The target is IS1400 transposase B from Pseudomonadota.

Target sequence: MPEALNQSWSIDFMHDALVCGRRFRTFNVVDDFNREALAIEIDLNIPAQRVVRVLDRIVANRGYPLKMRMDNGPELISQALAQWAETMV

Starting nanobody, numbered sequentially along the chain: DVQLVESGGGLVHPGGSLRLSCAASGRISSLKAMGWFRQAPGKDREFVAAILLARDFEYYADSVQGRFTISRDNDKNSVYLQMNSLKPEDTAVYYCAAGRTVTSFIRPEGYDYWGRGTQVTVSS

In silico complex, binder last:
Amino acid sequence: MPEALNQSWSIDFMHDALVCGRRFRTFNVVDDFNREALAIEIDLNIPAQRVVRVLDRIVANRGYPLKMRMDNGPELISQALAQWAETMV
Amino acid sequence: DVQLVESGGGLVHPGGSLRLSCAASGRISSLKAMGWFRQAPGKDREFVAAILLARDFEYYADSVQGRFTISRDNDKNSVYLQMNSLKPEDTAVYYCAAGRTVTSFIRPEGYDYWGRGTQVTVSS
């Protein structure tokens, strides 16, 4: 359990549908300490380049977290996050 | 080169907990990812969890979400898998893996080094 802000971010990428059947994706970044939404992205498609841009924006405002976690994300998104995390070191 | 030694497996009742350890030795400075896979009899090796070492990015398979936690100890070059709320479906040999890249880290082909595995059995 994180003890302060900006220690642990949880990343959630979801695939869902509206009642009308139109499919969409969400990409959320949450600070685990207070469950604050650092980003909420909703669109028909969310490509890896957009994911990287969102993370760069959060970092510019708040700095890097000590760790990040992602549950059950798409492989292409997970790969982009992995490469993003490696380059920020 | 790199050697991986798993420990912590055993027999546990459903709902129980186990903590697996994976100690890495050798040329460990080149490693960028460490992960856990599992293989039940008659099935393919399945991704469980990984930690990407640059920023401790943790990634989990859907089947273990919310129940398992991967972590590491930089001082001991060890990676752990805390397994809670264990189910009979979690019964398998658990393998530690380590890779020099983060490419394809949710697939076995993305890893260069493997441990011998440790048995986890969840039964009444």

All structures here are computed, and the effect of each change is inferred from how a prediction rates the interface, not from measurement.

## Round 1: Asp56 to Asn

Changing the binder's Asp56 to Asn, in CDR2, makes predicted binding stronger. The aspartate simply rests against target Lys67. Asparagine keeps that contact, adds a hydrogen bond to the backbone of target Leu66, and pairs its own backbone with that of target Met68. A neutral amide can donate hydrogen bonds as well as accept them, which may suit this strand edge better than a carboxylate. Although binder Arg107 loses its packing against target Glu75, this becomes the working design.

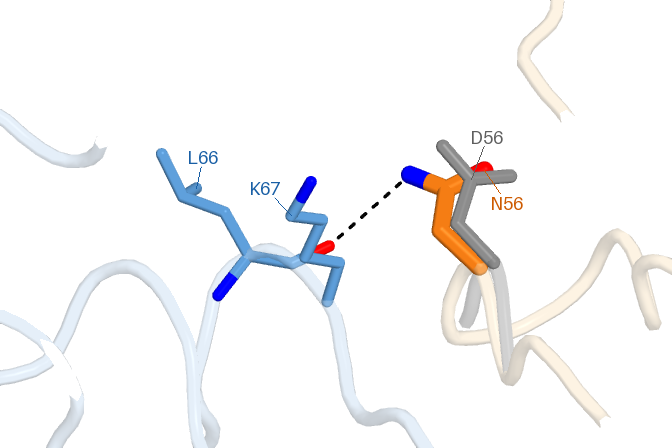
Asp56 to Asn beside target Leu66 and Lys67, with the old side chain in gray, the new one in orange and target residues in blue. The close-ups each come from a single predicted structure, whose polar contacts are dashed; some don't hold up in repeat predictions, and the text doesn't count them.

## Round 2: Ile106 to Val and Arg107 to His

Two CDR3 changes, Ile106 to Val and Arg107 to His, together leave the prediction about level. Valine lies against target Glu75 as isoleucine does. Histidine replaces arginine's salt bridge to that glutamate with a hydrogen bond and packing, so the charge pair appears replaceable. Neither change is kept.

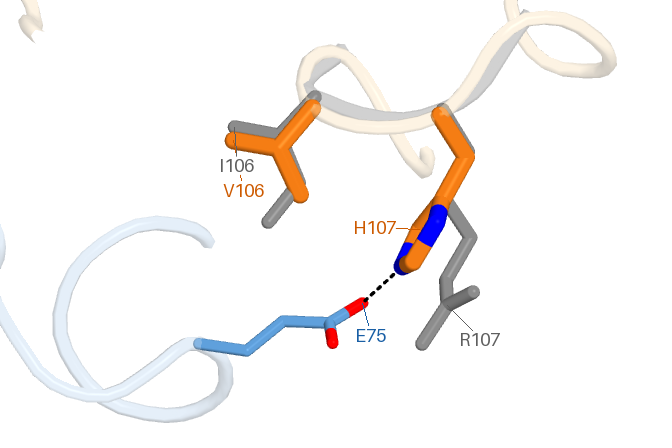
Ile106 to Val and Arg107 to His near target Glu75.

## Round 3: Lys32 to Asn and Glu58 to Asp

With Lys32 to Asn in CDR1 and Glu58 to Asp in CDR2, the binder scores far below the working design. No reliable pose emerges, so only the old contacts offer clues. Binder Lys32 forms a salt bridge with target Glu86. Binder Glu58 forms another with target Lys67, while its backbone pairs with target Met68 and Met70. Asparagine lacks lysine's charge and aspartate has less reach than glutamate, so either could be responsible. Both are dropped.

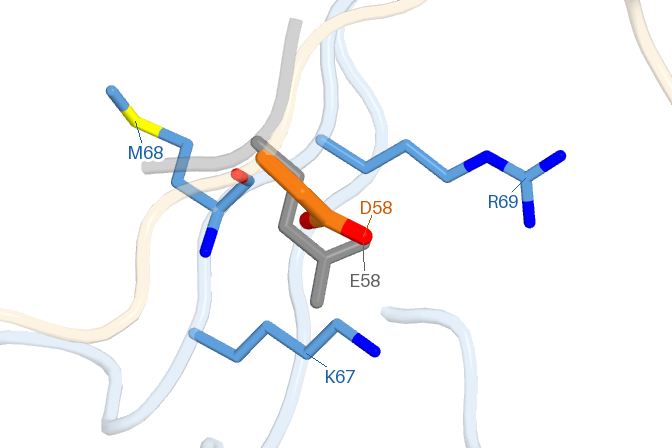
Glu58 to Asp beside target Lys67, Met68 and Arg69.

## Round 4: Thr103 to Gly and Phe105 to Gln

Combining Thr103 to Gly with Phe105 to Gln in CDR3 gives much weaker predicted binding, and the pair is discarded. Thr103 only grazes target Gln79 and Gln83, whereas Phe105 sits against Ser78 and Ala82 on the target helix. Glutamine may cover these small residues poorly, and glycine may loosen the loop, but the modelled placement is too uncertain to show either effect.

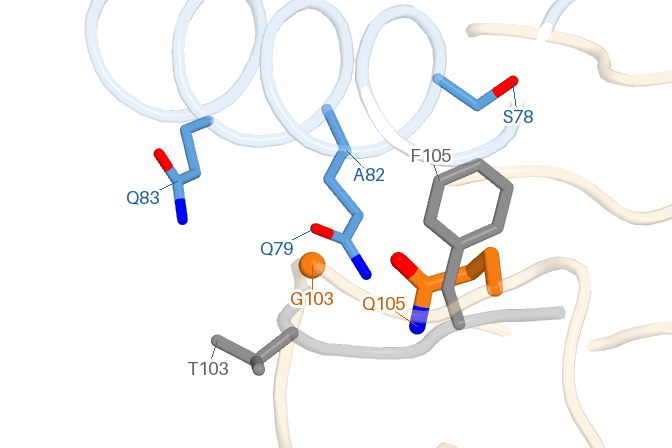
Thr103 to Gly and Phe105 to Gln near target Ser78, Gln79, Ala82 and Gln83.

## Round 5: Arg55 to His

Arg55 to His, in CDR2, comes out far behind in the prediction. Arginine lies against target Tyr64 and Ala85 and hydrogen bonds to the backbone of target Met88. The histidine variant has no dependable pose; perhaps a short, rigid ring cannot follow the surface as a flexible chain does. The working design keeps Arg55.

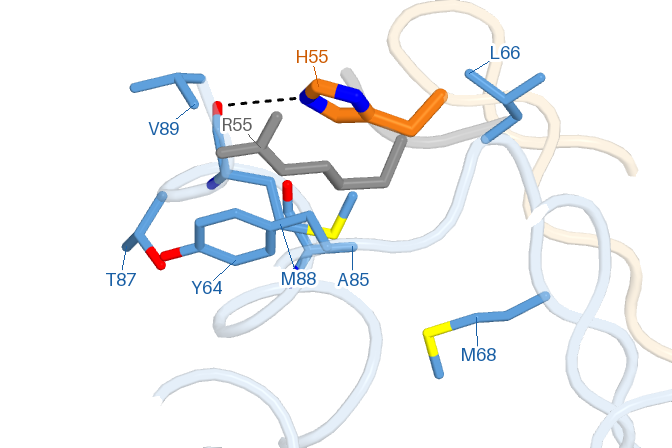
Arg55 to His among target Tyr64, Met68, Ala85 and Met88.

## Round 6: Val102 to Leu

In CDR3, Val102 to Leu is expected to hurt. Valine touches target Ala82, and its backbone hydrogen bonds to target Gln79. Leucine is also nonpolar, but it is longer and branches farther from the backbone, so it may fit poorly this close to the helix. The prediction cannot place the variant with confidence, and valine stays.

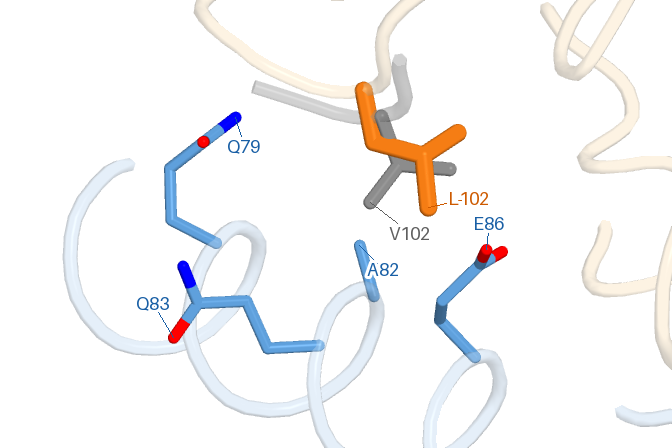
Val102 to Leu beside target Gln79, Ala82, Gln83 and Glu86.

## Round 7: Thr103 to Lys

Thr103 to Lys makes little difference to predicted binding. Like threonine, lysine only brushes target Gln79, suggesting that this side chain lies at the rim of the interface. Elsewhere, binder Arg55 gains contact with target Val89, and binder Asn56 loses its hydrogen bond to target Leu66. The change is not adopted.

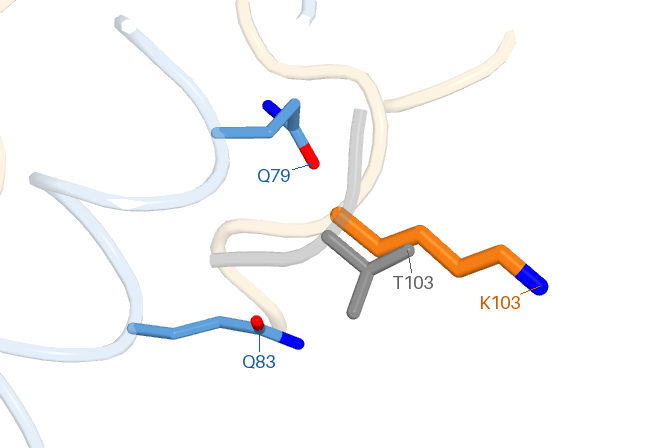
Thr103 to Lys near target Gln79 and Gln83.

## Round 8: Tyr59 to Trp

After Tyr59 to Trp in CDR2, the binder scores about even with the working design. Tyrosine lies against target Met70, Asn72, Gly73 and Ser78, with a hydrogen bond to the Gly73 backbone. Tryptophan gives up that bond and the Asn72 contact but reaches target Leu81. Binder Ile106 gains packing, while binder Phe57, Asp62 and Val102 each lose an interaction. The added nonpolar surface may roughly offset the losses, and tyrosine remains.

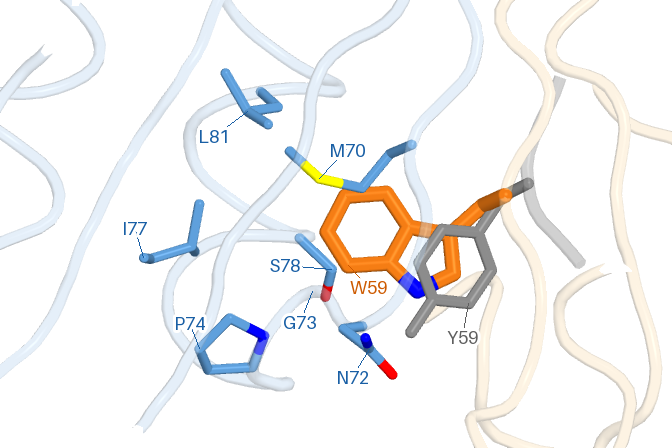
Tyr59 to Trp among target Met70, Asn72, Gly73, Ser78 and Leu81.

## Round 9: Thr103 to Glu and Phe105 to Gln

Pairing Thr103 to Glu with Phe105 to Gln puts the binder far behind in the prediction, without a trustworthy pose. This resembles round 4, and the shared change removes the phenyl ring from target Ser78 and Ala82. Since position 103 tolerates lysine, suspicion falls on Gln105, though it is never tested alone. Neither change is carried forward.

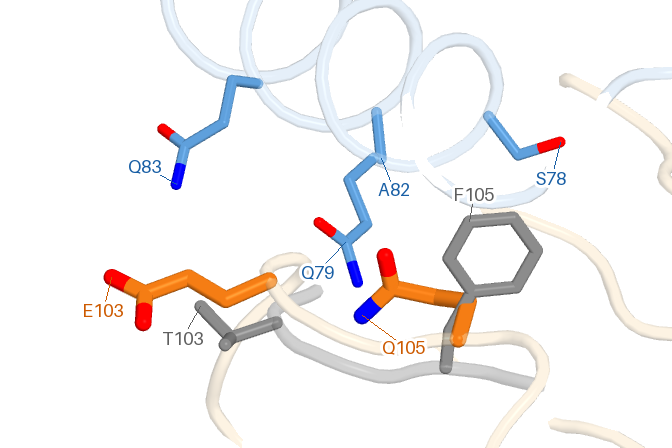
Thr103 to Glu and Phe105 to Gln near target Ser78, Gln79, Ala82 and Gln83.

## Round 10: Asn56 to Asp and Phe57 to Leu

Predicted binding is far weaker with Asn56 to Asp and Phe57 to Leu, and both are rejected. The first undoes round 1, but the starting binder has a defined pose with Asp56 and this variant does not, which implicates Leu57. Phenylalanine spans Met68, Arg69 and Met70 on the target strand and Leu81 and Ala82 on the helix. Leucine probably lacks the breadth to bridge them.

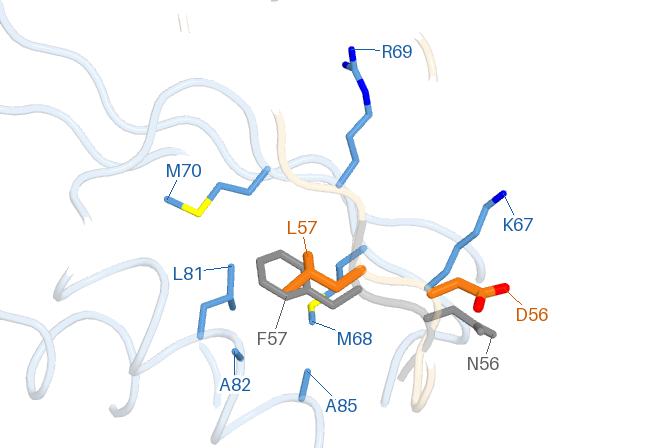
Asn56 to Asp and Phe57 to Leu beside target Lys67, Met68, Met70, Leu81 and Ala82.

## Round 11: Val102 to Trp and Thr103 to Ala

Together, Val102 to Trp and Thr103 to Ala are expected to hurt badly. The new contacts cannot be read from so uncertain a model. A bulky ring in valine's place against target Ala82 would fit the crowding suspected in round 6, although the alanine may also contribute. The working design is unchanged.

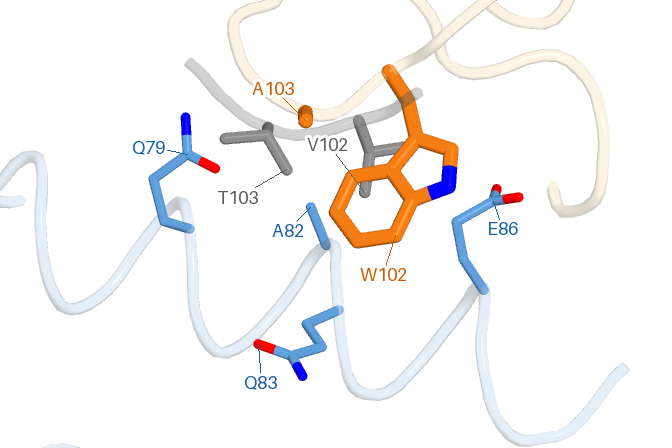
Val102 to Trp and Thr103 to Ala near target Gln79, Ala82, Gln83 and Glu86.

## Round 12: Arg55 to Leu and Ile106 to Phe

The variant with Arg55 to Leu and Ile106 to Phe scores far above the working design. Leucine gives up arginine's contact with target Tyr64 and its hydrogen bond to target Met88. It settles among target Pro65, Met68, Trp84, Ala85 and Met88, a nonpolar patch that plausibly suits a hydrocarbon side chain better than a charged one. Its backbone also takes over the hydrogen bond to target Met68 from binder Asn56, and binder Ala54 now touches target Ala85.

In CDR3, phenylalanine keeps isoleucine's contact with target Glu75 and extends to Gln79. Leucine's contacts shift more, but the gain belongs to the pair, as neither is tried alone. Both enter the working design.

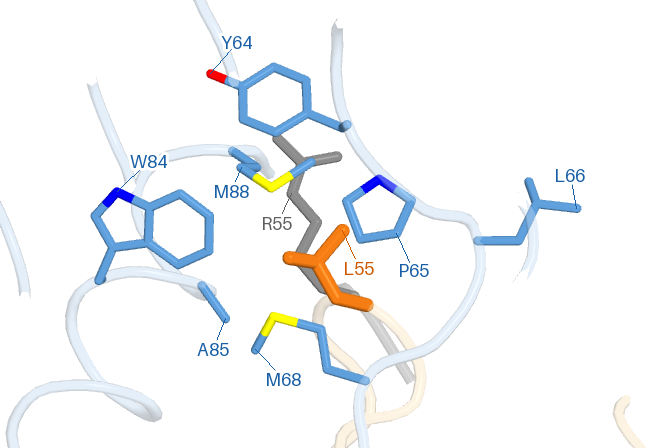
Arg55 to Leu among target Tyr64, Pro65, Met68, Trp84, Ala85 and Met88.

## Round 13: Ser104 to Asn

Ser104 to Asn, in CDR3, neither helps nor hurts appreciably in the prediction. Both residues hydrogen bond to target Gln79 through their backbone, which likely explains why exchanging polar side chains matters so little. Serine is retained.

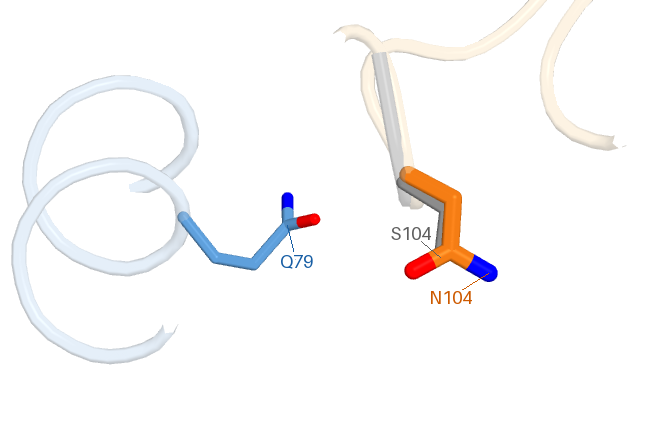
Ser104 to Asn beside target Gln79.

## Round 14: Val102 to Thr

With Val102 to Thr, predicted binding holds steady. In the current working design, valine touches target Ala82 and Glu86. Threonine loses the Ala82 contact, adds a hydrogen bond to Glu86 and preserves the backbone bond to target Gln79. It has nearly valine's shape, so its tolerance, set against leucine's cost, suggests that shape matters more here than polarity. Valine is kept.

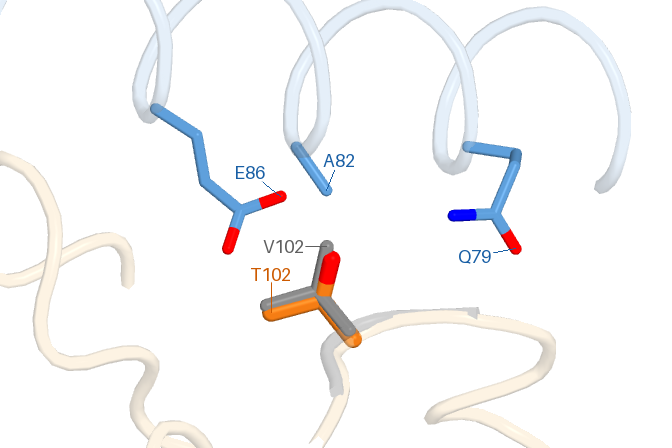
Val102 to Thr beside target Gln79, Ala82 and Glu86.

## Round 15: Val102 to Thr and Thr103 to Tyr

Making both Val102 to Thr and Thr103 to Tyr again leaves the binder level in the prediction. Thr102 hydrogen bonds to target Gln79 and Glu86 as in round 14, though without valine's packing. Tyrosine, despite its size, only skims target Gln79, further evidence that position 103 has room to spare. Neither change is taken up.

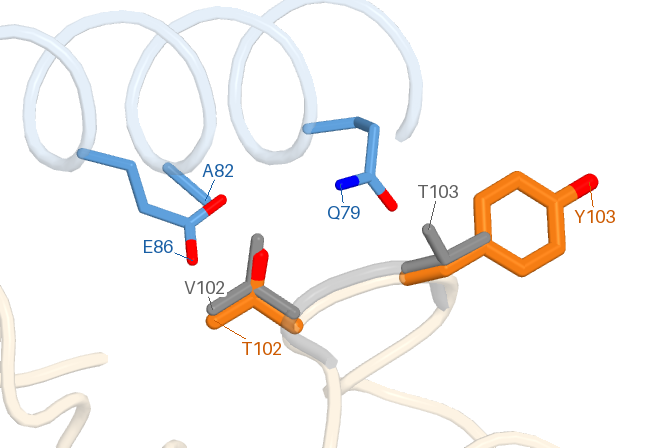
Val102 to Thr and Thr103 to Tyr near target Gln79, Ala82 and Glu86.

## Round 16: Leu55 to Phe and Thr103 to Arg

Leu55 to Phe with Thr103 to Arg scores far below the working design. Phenylalanine keeps target Pro65, Met68 and Ala85 and picks up Tyr64, but loses Trp84, Met88 and the backbone bond to Met68. Binder Ala54 also loses contact with target Ala85, and binder Asn56 loses its bond to target Leu66. Arg103 stays at the rim near target Gln79, so the likelier cause is a rigid ring at 55 displacing CDR2, in keeping with histidine in round 5. Both changes are set aside.

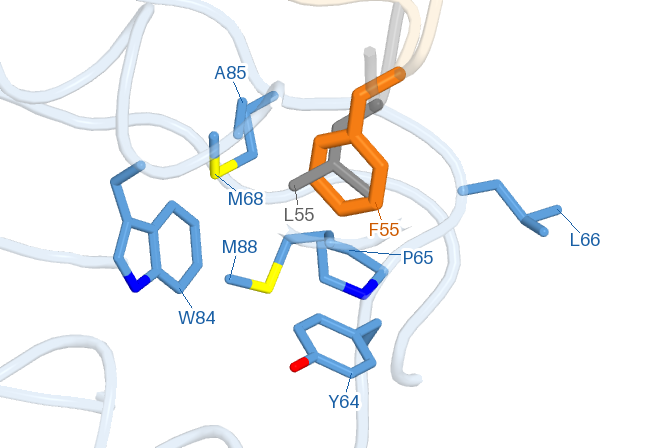
Leu55 to Phe among target Tyr64, Pro65, Met68, Trp84, Ala85 and Met88.

## What the predictions favor

The best design comes from round 12 and carries Arg55 to Leu, Asp56 to Asn and Ile106 to Phe. Its predicted binding is far stronger than the starting nanobody's, and its modelled interface is moderately confident.

Final sequence: DVQLVESGGGLVHPGGSLRLSCAASGRISSLKAMGWFRQAPGKDREFVAAILLALNFEYYADSVQGRFTISRDNDKNSVYLQMNSLKPEDTAVYYCAAGRTVTSFFRPEGYDYWGRGTQVTVSS

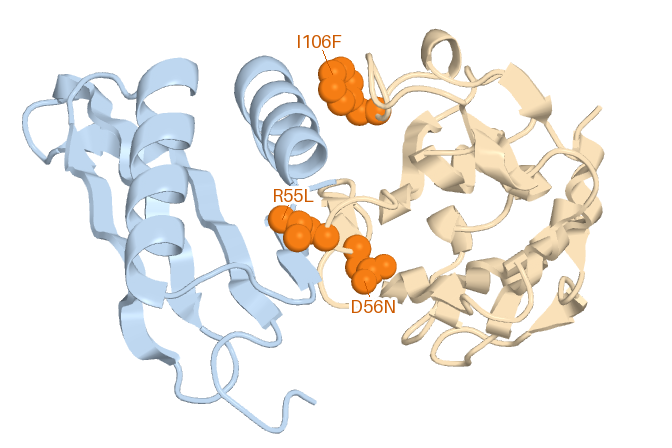
The whole final complex, with the target in pale blue, the binder in pale orange and the side chains that differ from the start as orange spheres.

The predictions favor a binder that runs CDR2 along the target's Lys67 to Asp71 strand, with backbone hydrogen bonds from binder positions 55, 58 and 60, while CDR3 covers the neighboring helix. They prefer neutral Asn over Asp at 56, a broad Phe at 57 between strand and helix, and Tyr or Trp at 59. The best combination places Leu55 in the nonpolar patch around target Met68 and Trp84, with Phe106 over target Glu75 and Gln79.

Against the helix, binder position 102 suits a compact Val or Thr, and Phe105 appears worth preserving. So do the salt bridges from binder Lys32 to target Glu86 and from binder Glu58 to target Lys67, though these are only tested together. Positions 103, 104 and 107 accept some substitutions without predicted gain. The changes to avoid are rings at 55, a smaller side chain at 57, extra bulk at 102 and, probably, a polar replacement for the ring at 105.